User: The target is a DUF370 domain-containing protein from Eubacteriaceae, possibly just one domain of it, and the binder is a nanobody.

Target sequence: MLLHLGEDEMVLLKDIVAIINLEQDYIPKYTQEFLEIVEEKGLIKRISQNPKSFVLTEIDHKFFIYYSPISSSTLLKRMGFIDRLSQEELI

Starting nanobody: QVQLVESGGGLVQAGGSLRLSCAASGITFSDYNMAWYRQDPGKQRALVARISWLKFIKYDDSVKGRFTISRDNAKNTVHLQMNSLKPEDTAVYYCNAAQGSEGLNYWGQGTQVTVSS

Modelled complex:
């Protein structure tokens, strides 16, 4: 099952570790620090210069990071047609 | 070719203000974390302020409340507003552009800031 992240970018639902809302006026300091750490460790795809969401994936112990123009609420709704209780909330 | 050009340094009396500017060319500016570093003679460069490409801001504790970093992605510039300057703020200030995931790291030539008593 694939989730569309914008433009031509798609990821497998099973690979998604976290989806973070970037539309907030204030992003907590611990979230900022988390994003900085994973950016140092992972491969980044900036689908948008003004992203609405951050999507963290992991494949074979490697992080792949997507900055998506699609809101986190929209991504979660699309995933809601699949049993998302099997996906852990992170941060 | 990448260029970072600092301006706005100079001599100022204690308690005064300066505004440093850094104009970037040769990069996709909106993808880069921008920062100001200072260097004292015989020491390594030290972070003063950083503004990430997502506009997250960090300051060194010694400048919080006095300095403000900002960026203008439309003009490819980063600024450091330096208020309530002290003699200990005297240093060479460097503009830095970094993209950590690819190890890209660029520096300007530096601008002297001198704060007299």
């Amino acid at each position: 099952m694939l989730l569309h992240l914008g433009e031509d970018e798609m990821v497998l639902l099973k690979d998604i570790v976290a989806i973070i809302n970037l539309e907030q006026d204030y992003i907590p300091k611990y979230t900022q620090e988390f994003l900085e750490i994973v950016e140092e460790k992972g491969l980044i795809k900036r689908i948008s210069q003004n992203p609405k969401s951050f999507v963290l994936t992991e494949i074979d112990h490697k992080f792949f990071i997507y900055y998506s123009p699609i809101s986190s609420s929209t991504l979660l709704k699309r995933m809601g047609f699949i049993d998302r209780l099997s996906q852990e909330e992170l941060i | 070719q990448v260029q970072l050009v600092e301006s706005g340094g100079g001599l100022v009396q204690a308690g005064g203000s300066l505004r440093l500017s850094c104009a970037a060319s040769g990069i996709t500016f909106s993808d880069y974390n921008m920062a100001w570093y200072r260097q004292d003679p015989g020491k390594q460069r030290a972070l003063v302020a950083r503004i990430s490409w997502l506009k997250f801001i960090k300051y060194d504790d010694s400048v919080k409340g006095r300095f403000t970093i900002s960026r203008d992605n439309a003009k490819n510039t980063v600024h450091l507003q330096m208020n309530s300057l002290k003699p200990e703020d005297t240093a060479v200030y460097y503009c830095n552009a970094a993209q950590g995931s690819e190890g890209l790291n660029y520096w300007g030539q530096g601008t002297q800031v001198t704060v007299s008593s």

Where is the binding site?

Expert: It spans a helical stretch of the target, including Q32, L35, E39 and E40, the strand residues I44, R46 and Y67, and the loop residues I27, Q49 and P51. Numbering is sequential along each chain, not by an antibody scheme. Every structure and outcome here is computed, with verdicts resting on how a predicted interface scores rather than on an experiment.

Each variant mutates the incumbent, the best nanobody so far, and is compared with it.

User: What happens with L54S and S101R?

Expert: This variant is less likely to bind, by the model. In the starting design, L54 in CDR2 rests against the target's P51 and Y67, and S101 in CDR3 against its I44. The variant has no reliable pose. Lost hydrophobic surface or arginine's bulk could be responsible.

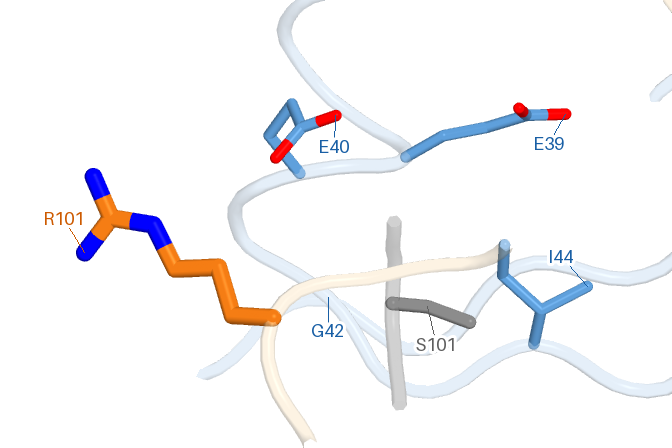
S101R, with the variant laid onto the earlier pose, near target E39, E40, G42 and I44; in close-ups, old side chains are gray, new ones orange and target residues blue. The close-ups each come from a single predicted structure, whose polar contacts are dashed; the text follows the consensus of the predictions, so the two can differ.

User: And S30F with G100L?

Expert: The pair is predicted to be tolerated, with no real change, so the incumbent stays. In CDR1, position 30 trades a hydrogen bond to the target's Q49 for packing against it. In CDR3, leucine reaches the target's E40, where glycine has no steady contact. The effects may be small or may cancel.

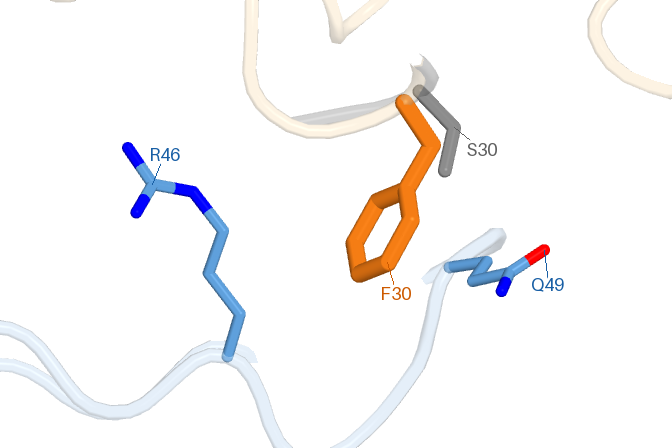
S30F beside target R46 and Q49.

User: What does F56G do?

Expert: Predicted affinity is lower. F56 in CDR2 lays its ring against the target's I27, Q32 and L35. Glycine has no side chain to cover that largely hydrophobic patch, which probably explains why the model cannot place the variant confidently.

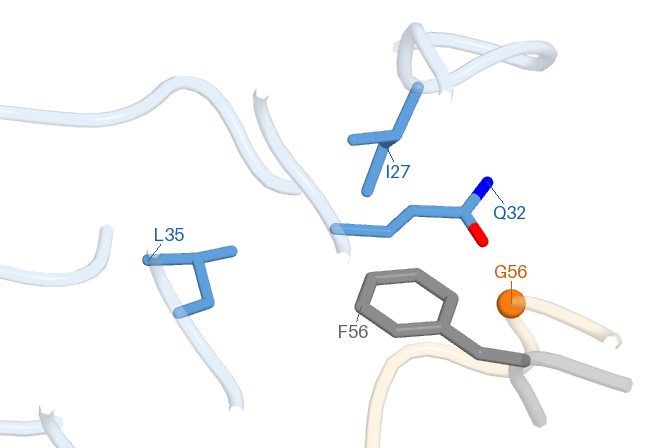
F56G with target I27, Q32 and L35.

User: How about S30H and S101Y?

Expert: The variant is inferior by the score, and its pose is uncertain. Rings replace the serines that touch the target's Q49 and I44. Since position 30 accepts phenylalanine in another pairing, crowding at 101 is the likelier cause, though neither mutation is isolated.

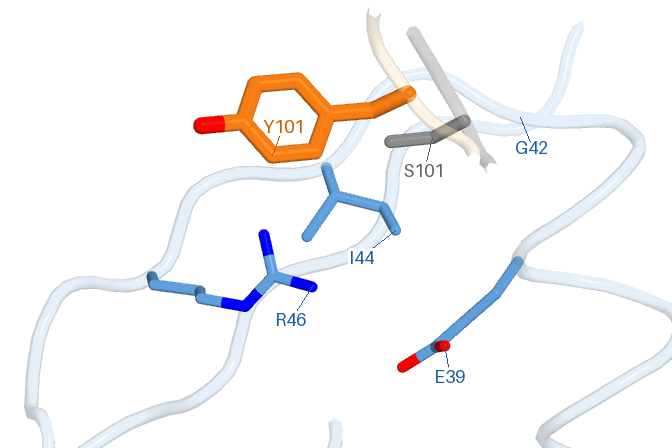
S101Y, with the variant laid onto the earlier pose, near target E39, G42, I44 and R46.

User: What about W53E?

Expert: The modelled interface deteriorates. W53 in CDR2 hydrogen-bonds to the target's E39 and packs against its R46, P51 and Y67. With glutamate, no dependable pose emerges. It loses both the broad ring and the hydrogen-bond donor, and its charge may repel E39.

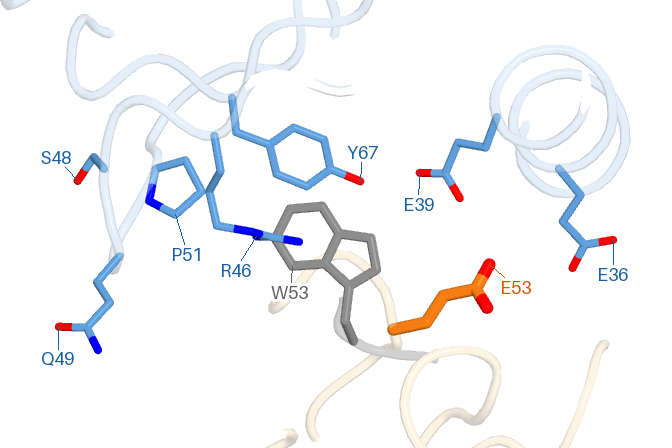
W53E among target E39, R46, P51 and Y67.

User: How do I57L and Q99D fare?

Expert: Together they are predicted to be advantageous, and both enter the incumbent. Before and after, position 57 in CDR2 only grazes the target's Q32, and position 99 in CDR3 only grazes its R46. An acid near that arginine is plausibly helpful, but the contacts do not explain the gain.

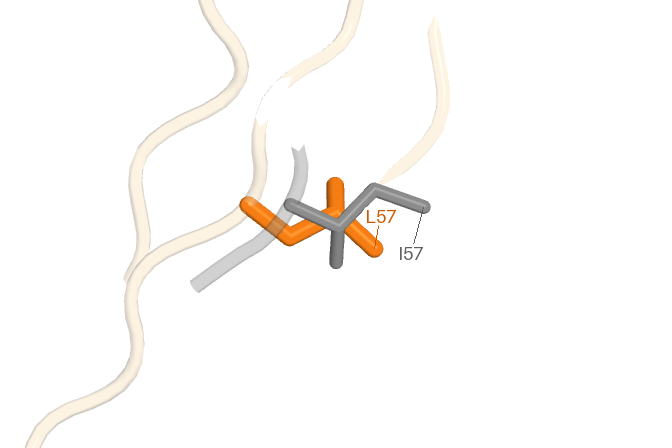
I57L, with no target residue close enough to be drawn.

User: And S30P with E102R?

Expert: Predicted affinity is higher, so both are carried forward. P30 packs against the target's Q49 in place of serine's hydrogen bond, while position 102 in CDR3 has no steady contact either way. Elsewhere, the binder's W53 now reaches Q49, and its S101 packs against the target's E39 and forms a backbone-to-backbone hydrogen bond with it. Proline may stiffen CDR1, or arginine may suit the acidic helix; the credit cannot be divided.

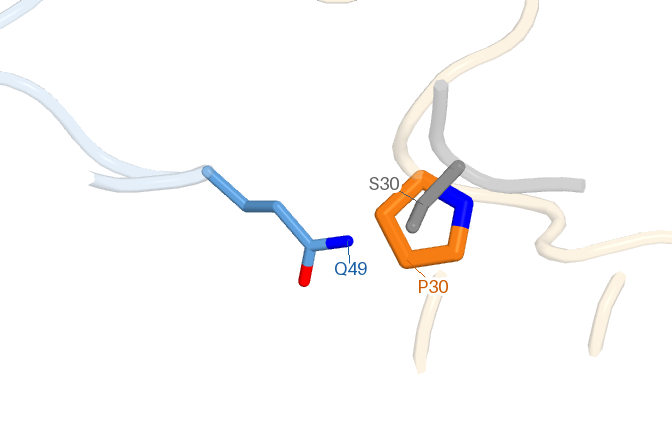
S30P next to target Q49.

User: What comes of P30S and D99Y?

Expert: The variant is far inferior by the score. In the incumbent, D99 now forms a salt bridge with the target's R46. Tyrosine packs and hydrogen-bonds there but has no charge to offer. S30 regains its hydrogen bond to the target's Q49, and the binder's S101 picks up the target's E40.

However, the binder's D31 stops packing on R46, its W53 loses Q49, and its S101 loses the backbone bond to the target's E39. The new contacts apparently fail to make up for these losses.

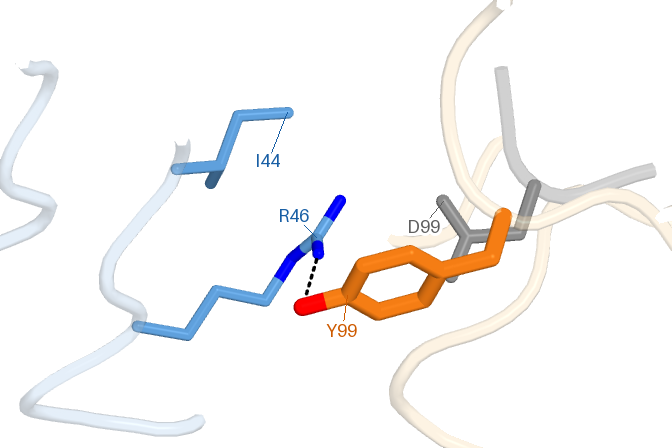
D99Y with target I44 and R46.

User: What does S101K do?

Expert: The modelled interface deteriorates sharply. Besides its backbone bond to the target's E39, S101 packs against E39 and I44 and hydrogen-bonds to R46. Lysine keeps I44 but otherwise shifts to the target's L43 and the backbone of G42. A positive charge might seem suited to the nearby glutamates, yet the long side chain appears to disrupt serine's close fit.

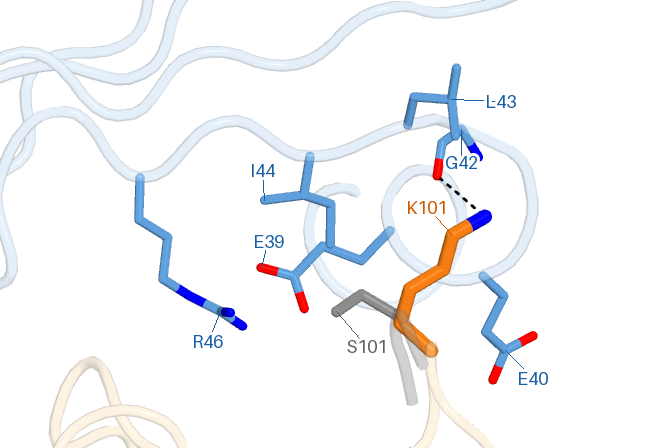
S101K among target E39, G42, L43, I44 and R46.

User: And L57F with S101T?

Expert: This variant is much less likely to bind, by the model, and has no trustworthy pose. L57 only brushes the target's Q32, whereas S101 sits against its E39, I44 and R46. Threonine keeps the hydroxyl, but its extra methyl may not fit. The phenylalanine could equally be at fault.

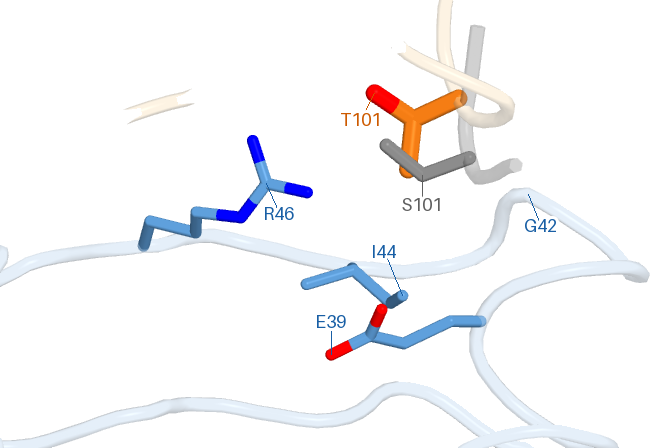
S101T with target E39, G42, I44 and R46.

User: How does F56I fare?

Expert: It is predicted to be severely damaging, and the model finds no convincing pose. As glycine also fares poorly here, the patch formed by the target's I27, Q32 and L35 seems to need phenylalanine's reach and flat face. Hydrophobicity alone appears insufficient.

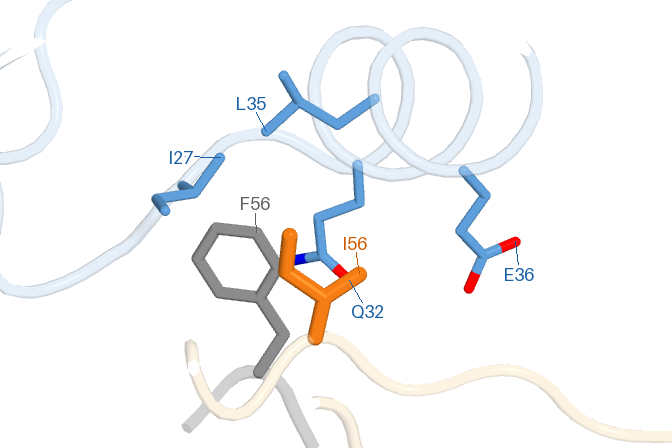
F56I facing target I27, Q32, L35 and E36.

User: What about L54F and G100E?

Expert: Predicted affinity is far lower, with no reliable pose. L54 fits against the target's P51 and Y67, where a ring may be too large. G100 lightly touches the target's E39 and E40, which could repel another glutamate. Either mutation might account for the drop.

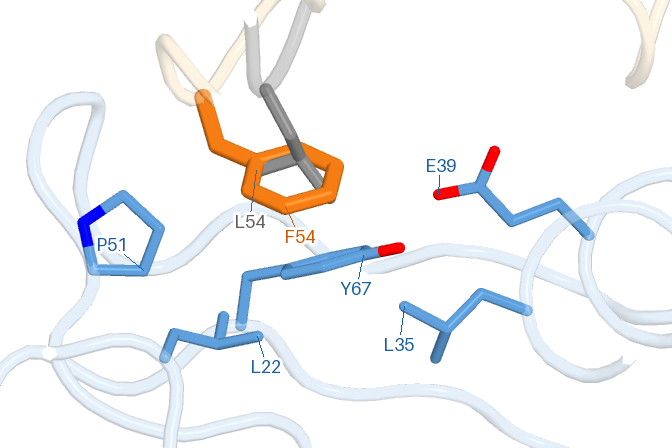
L54F among target L35, E39, P51 and Y67.

User: And G100A?

Expert: The modelled interface improves, and this variant becomes the incumbent. Where glycine only skims the target's E39 and E40, alanine packs against E40, although the binder's S101 stops packing on E39. The methyl probably adds a useful contact and may steady CDR3. Leucine also reaches E40 without a net gain, but that variant carries S30F and has a different background.

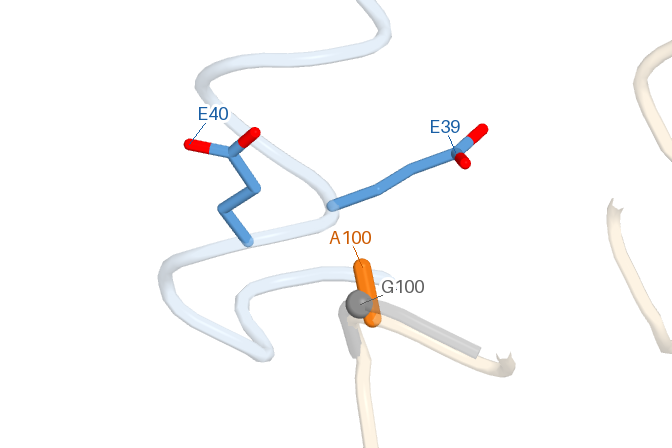
G100A beside target E39 and E40.

User: What happens with R50K and L54I?

Expert: The pair is inferior by the score. At position 50 in CDR2, lysine preserves arginine's salt bridge with the target's E36. I54 keeps the target's P51 but loses Y67. The binder's D31 and W53 also stop packing on the target's Q49 and E39, respectively. Isoleucine's shape is a plausible cause, though lysine may contribute.

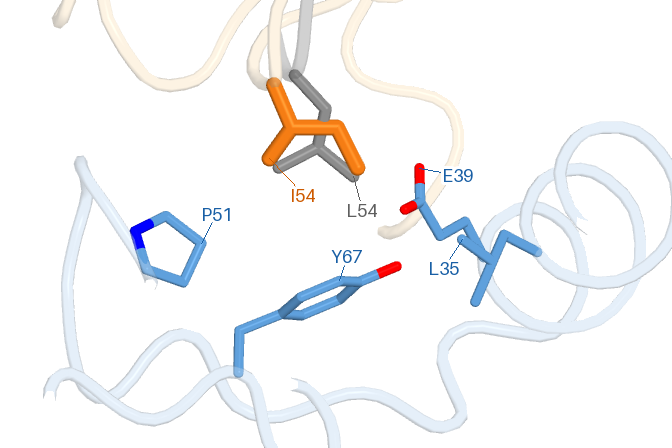
L54I with target L35, E39, P51 and Y67.

User: How about L57F with D99I?

Expert: By the model, this variant is far less likely to bind, and its placement is uncertain. In the incumbent, L57 makes a backbone hydrogen bond to the target's K29, and D99 pairs with its R46. Isoleucine cannot form that salt bridge. Still, L57F appears in an earlier poor variant too, so the cause is unresolved.

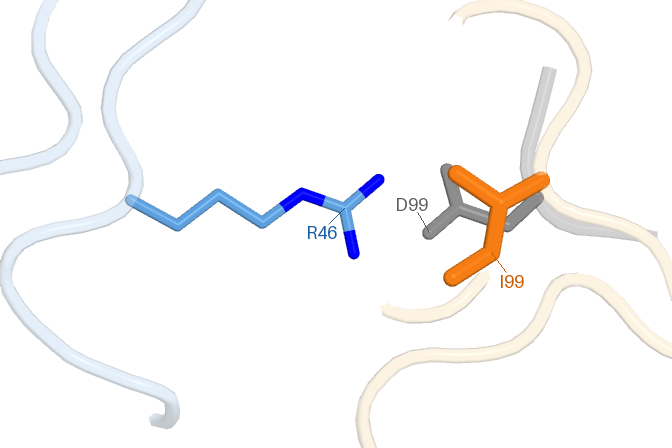
D99I next to target R46.

User: And P30E with A100G?

Expert: The combination is predicted to be highly damaging. E30 hardly reaches the target's Q49, and glycine gives up alanine's packing on its E40. The binder's D31 also loses its packing on Q49 and its backbone hydrogen bond to the target's R46. Undoing G100A presumably costs something, and losing proline may loosen CDR1.

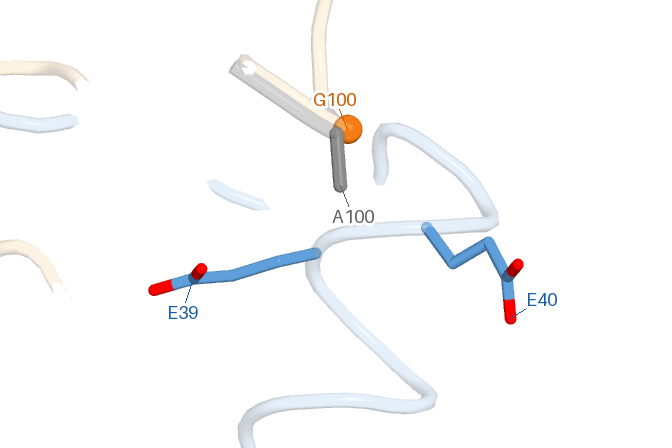
A100G beside target E39 and E40.

User: What does L54V do?

Expert: Predicted affinity is much lower. Leucine spans the target's P51 and Y67, while the shorter valine keeps only Y67. Valine and isoleucine both branch close to the backbone and each loses one partner, suggesting that leucine's particular shape matters.

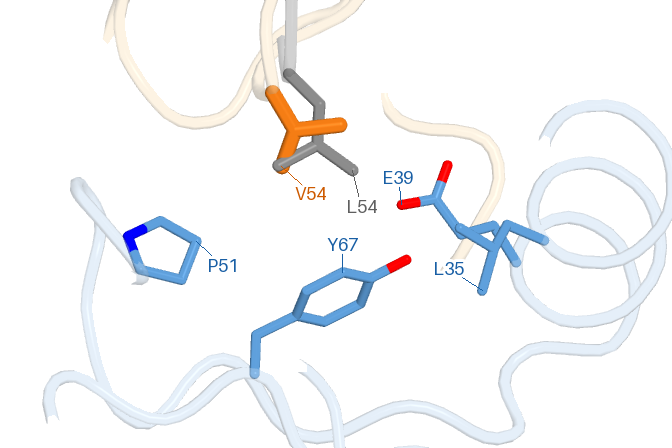
L54V among target L35, E39, P51 and Y67.

User: And Y32F?

Expert: It is predicted to be tolerated, scoring about level with the incumbent, which stays. Neither ring at this CDR1 position makes a steady target contact, so the hydroxyl seems dispensable.

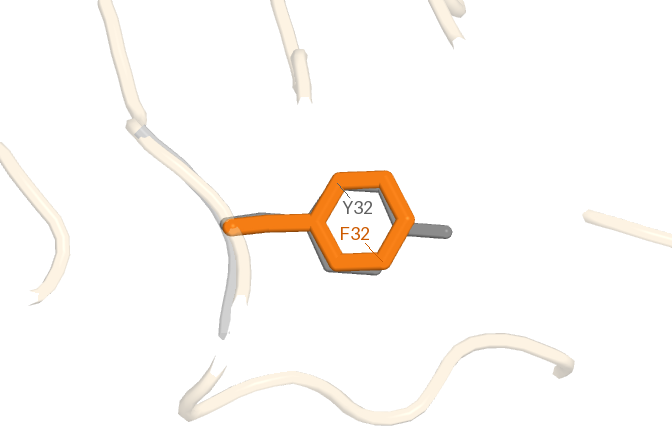
Y32F, with no target residue near enough to be drawn.

User: Which design is best overall?

Expert: The one carrying S30P, I57L, Q99D, G100A and E102R. It is far superior to the start by the score, and its interface is predicted with confidence.

Final nanobody: QVQLVESGGGLVQAGGSLRLSCAASGITFPDYNMAWYRQDPGKQRALVARISWLKFLKYDDSVKGRFTISRDNAKNTVHLQMNSLKPEDTAVYYCNAADASRGLNYWGQGTQVTVSS

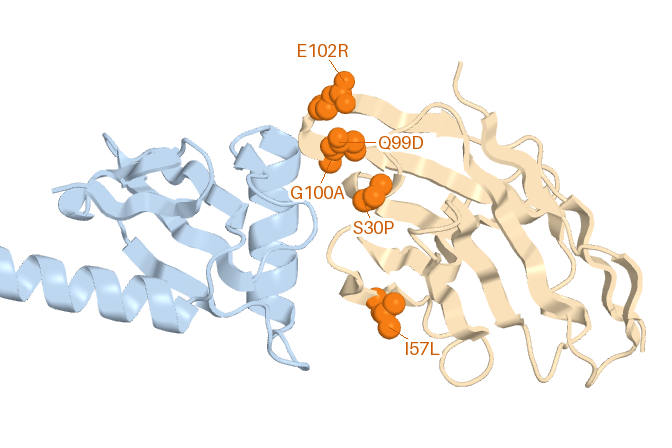
The whole final complex, with the target pale blue, the binder pale orange and side chains that differ from the start as orange spheres.

User: What does this target want from a binder?

Expert: The predictions favor a closely fitted CDR2 core. The binder's W53 offers a broad ring and a donor for the target's E39, its L54 spans the target's P51 and Y67, and its F56 covers the target's I27, Q32 and L35.

Around that core they favor complementary charges, with binder D99 facing target R46 and binder R50 facing target E36. In CDR3 they favor small side chains: A100 against the target's E40, and S101 bonding to its E39 backbone and R46. In CDR1, P30 and D31 hold the target's Q49, with D31 also engaging R46. P30, L57, D99 and R102 all arrive in pairs, so their individual worth is less certain.

The predictions argue against shrinking or reshaping the side chains at binder positions 53, 54 and 56, even conservatively, and against a long side chain at 101. On evidence from paired mutations, they also discourage removing the charge at 99, a ring at 57, or an acid at 100 beside the target's glutamates.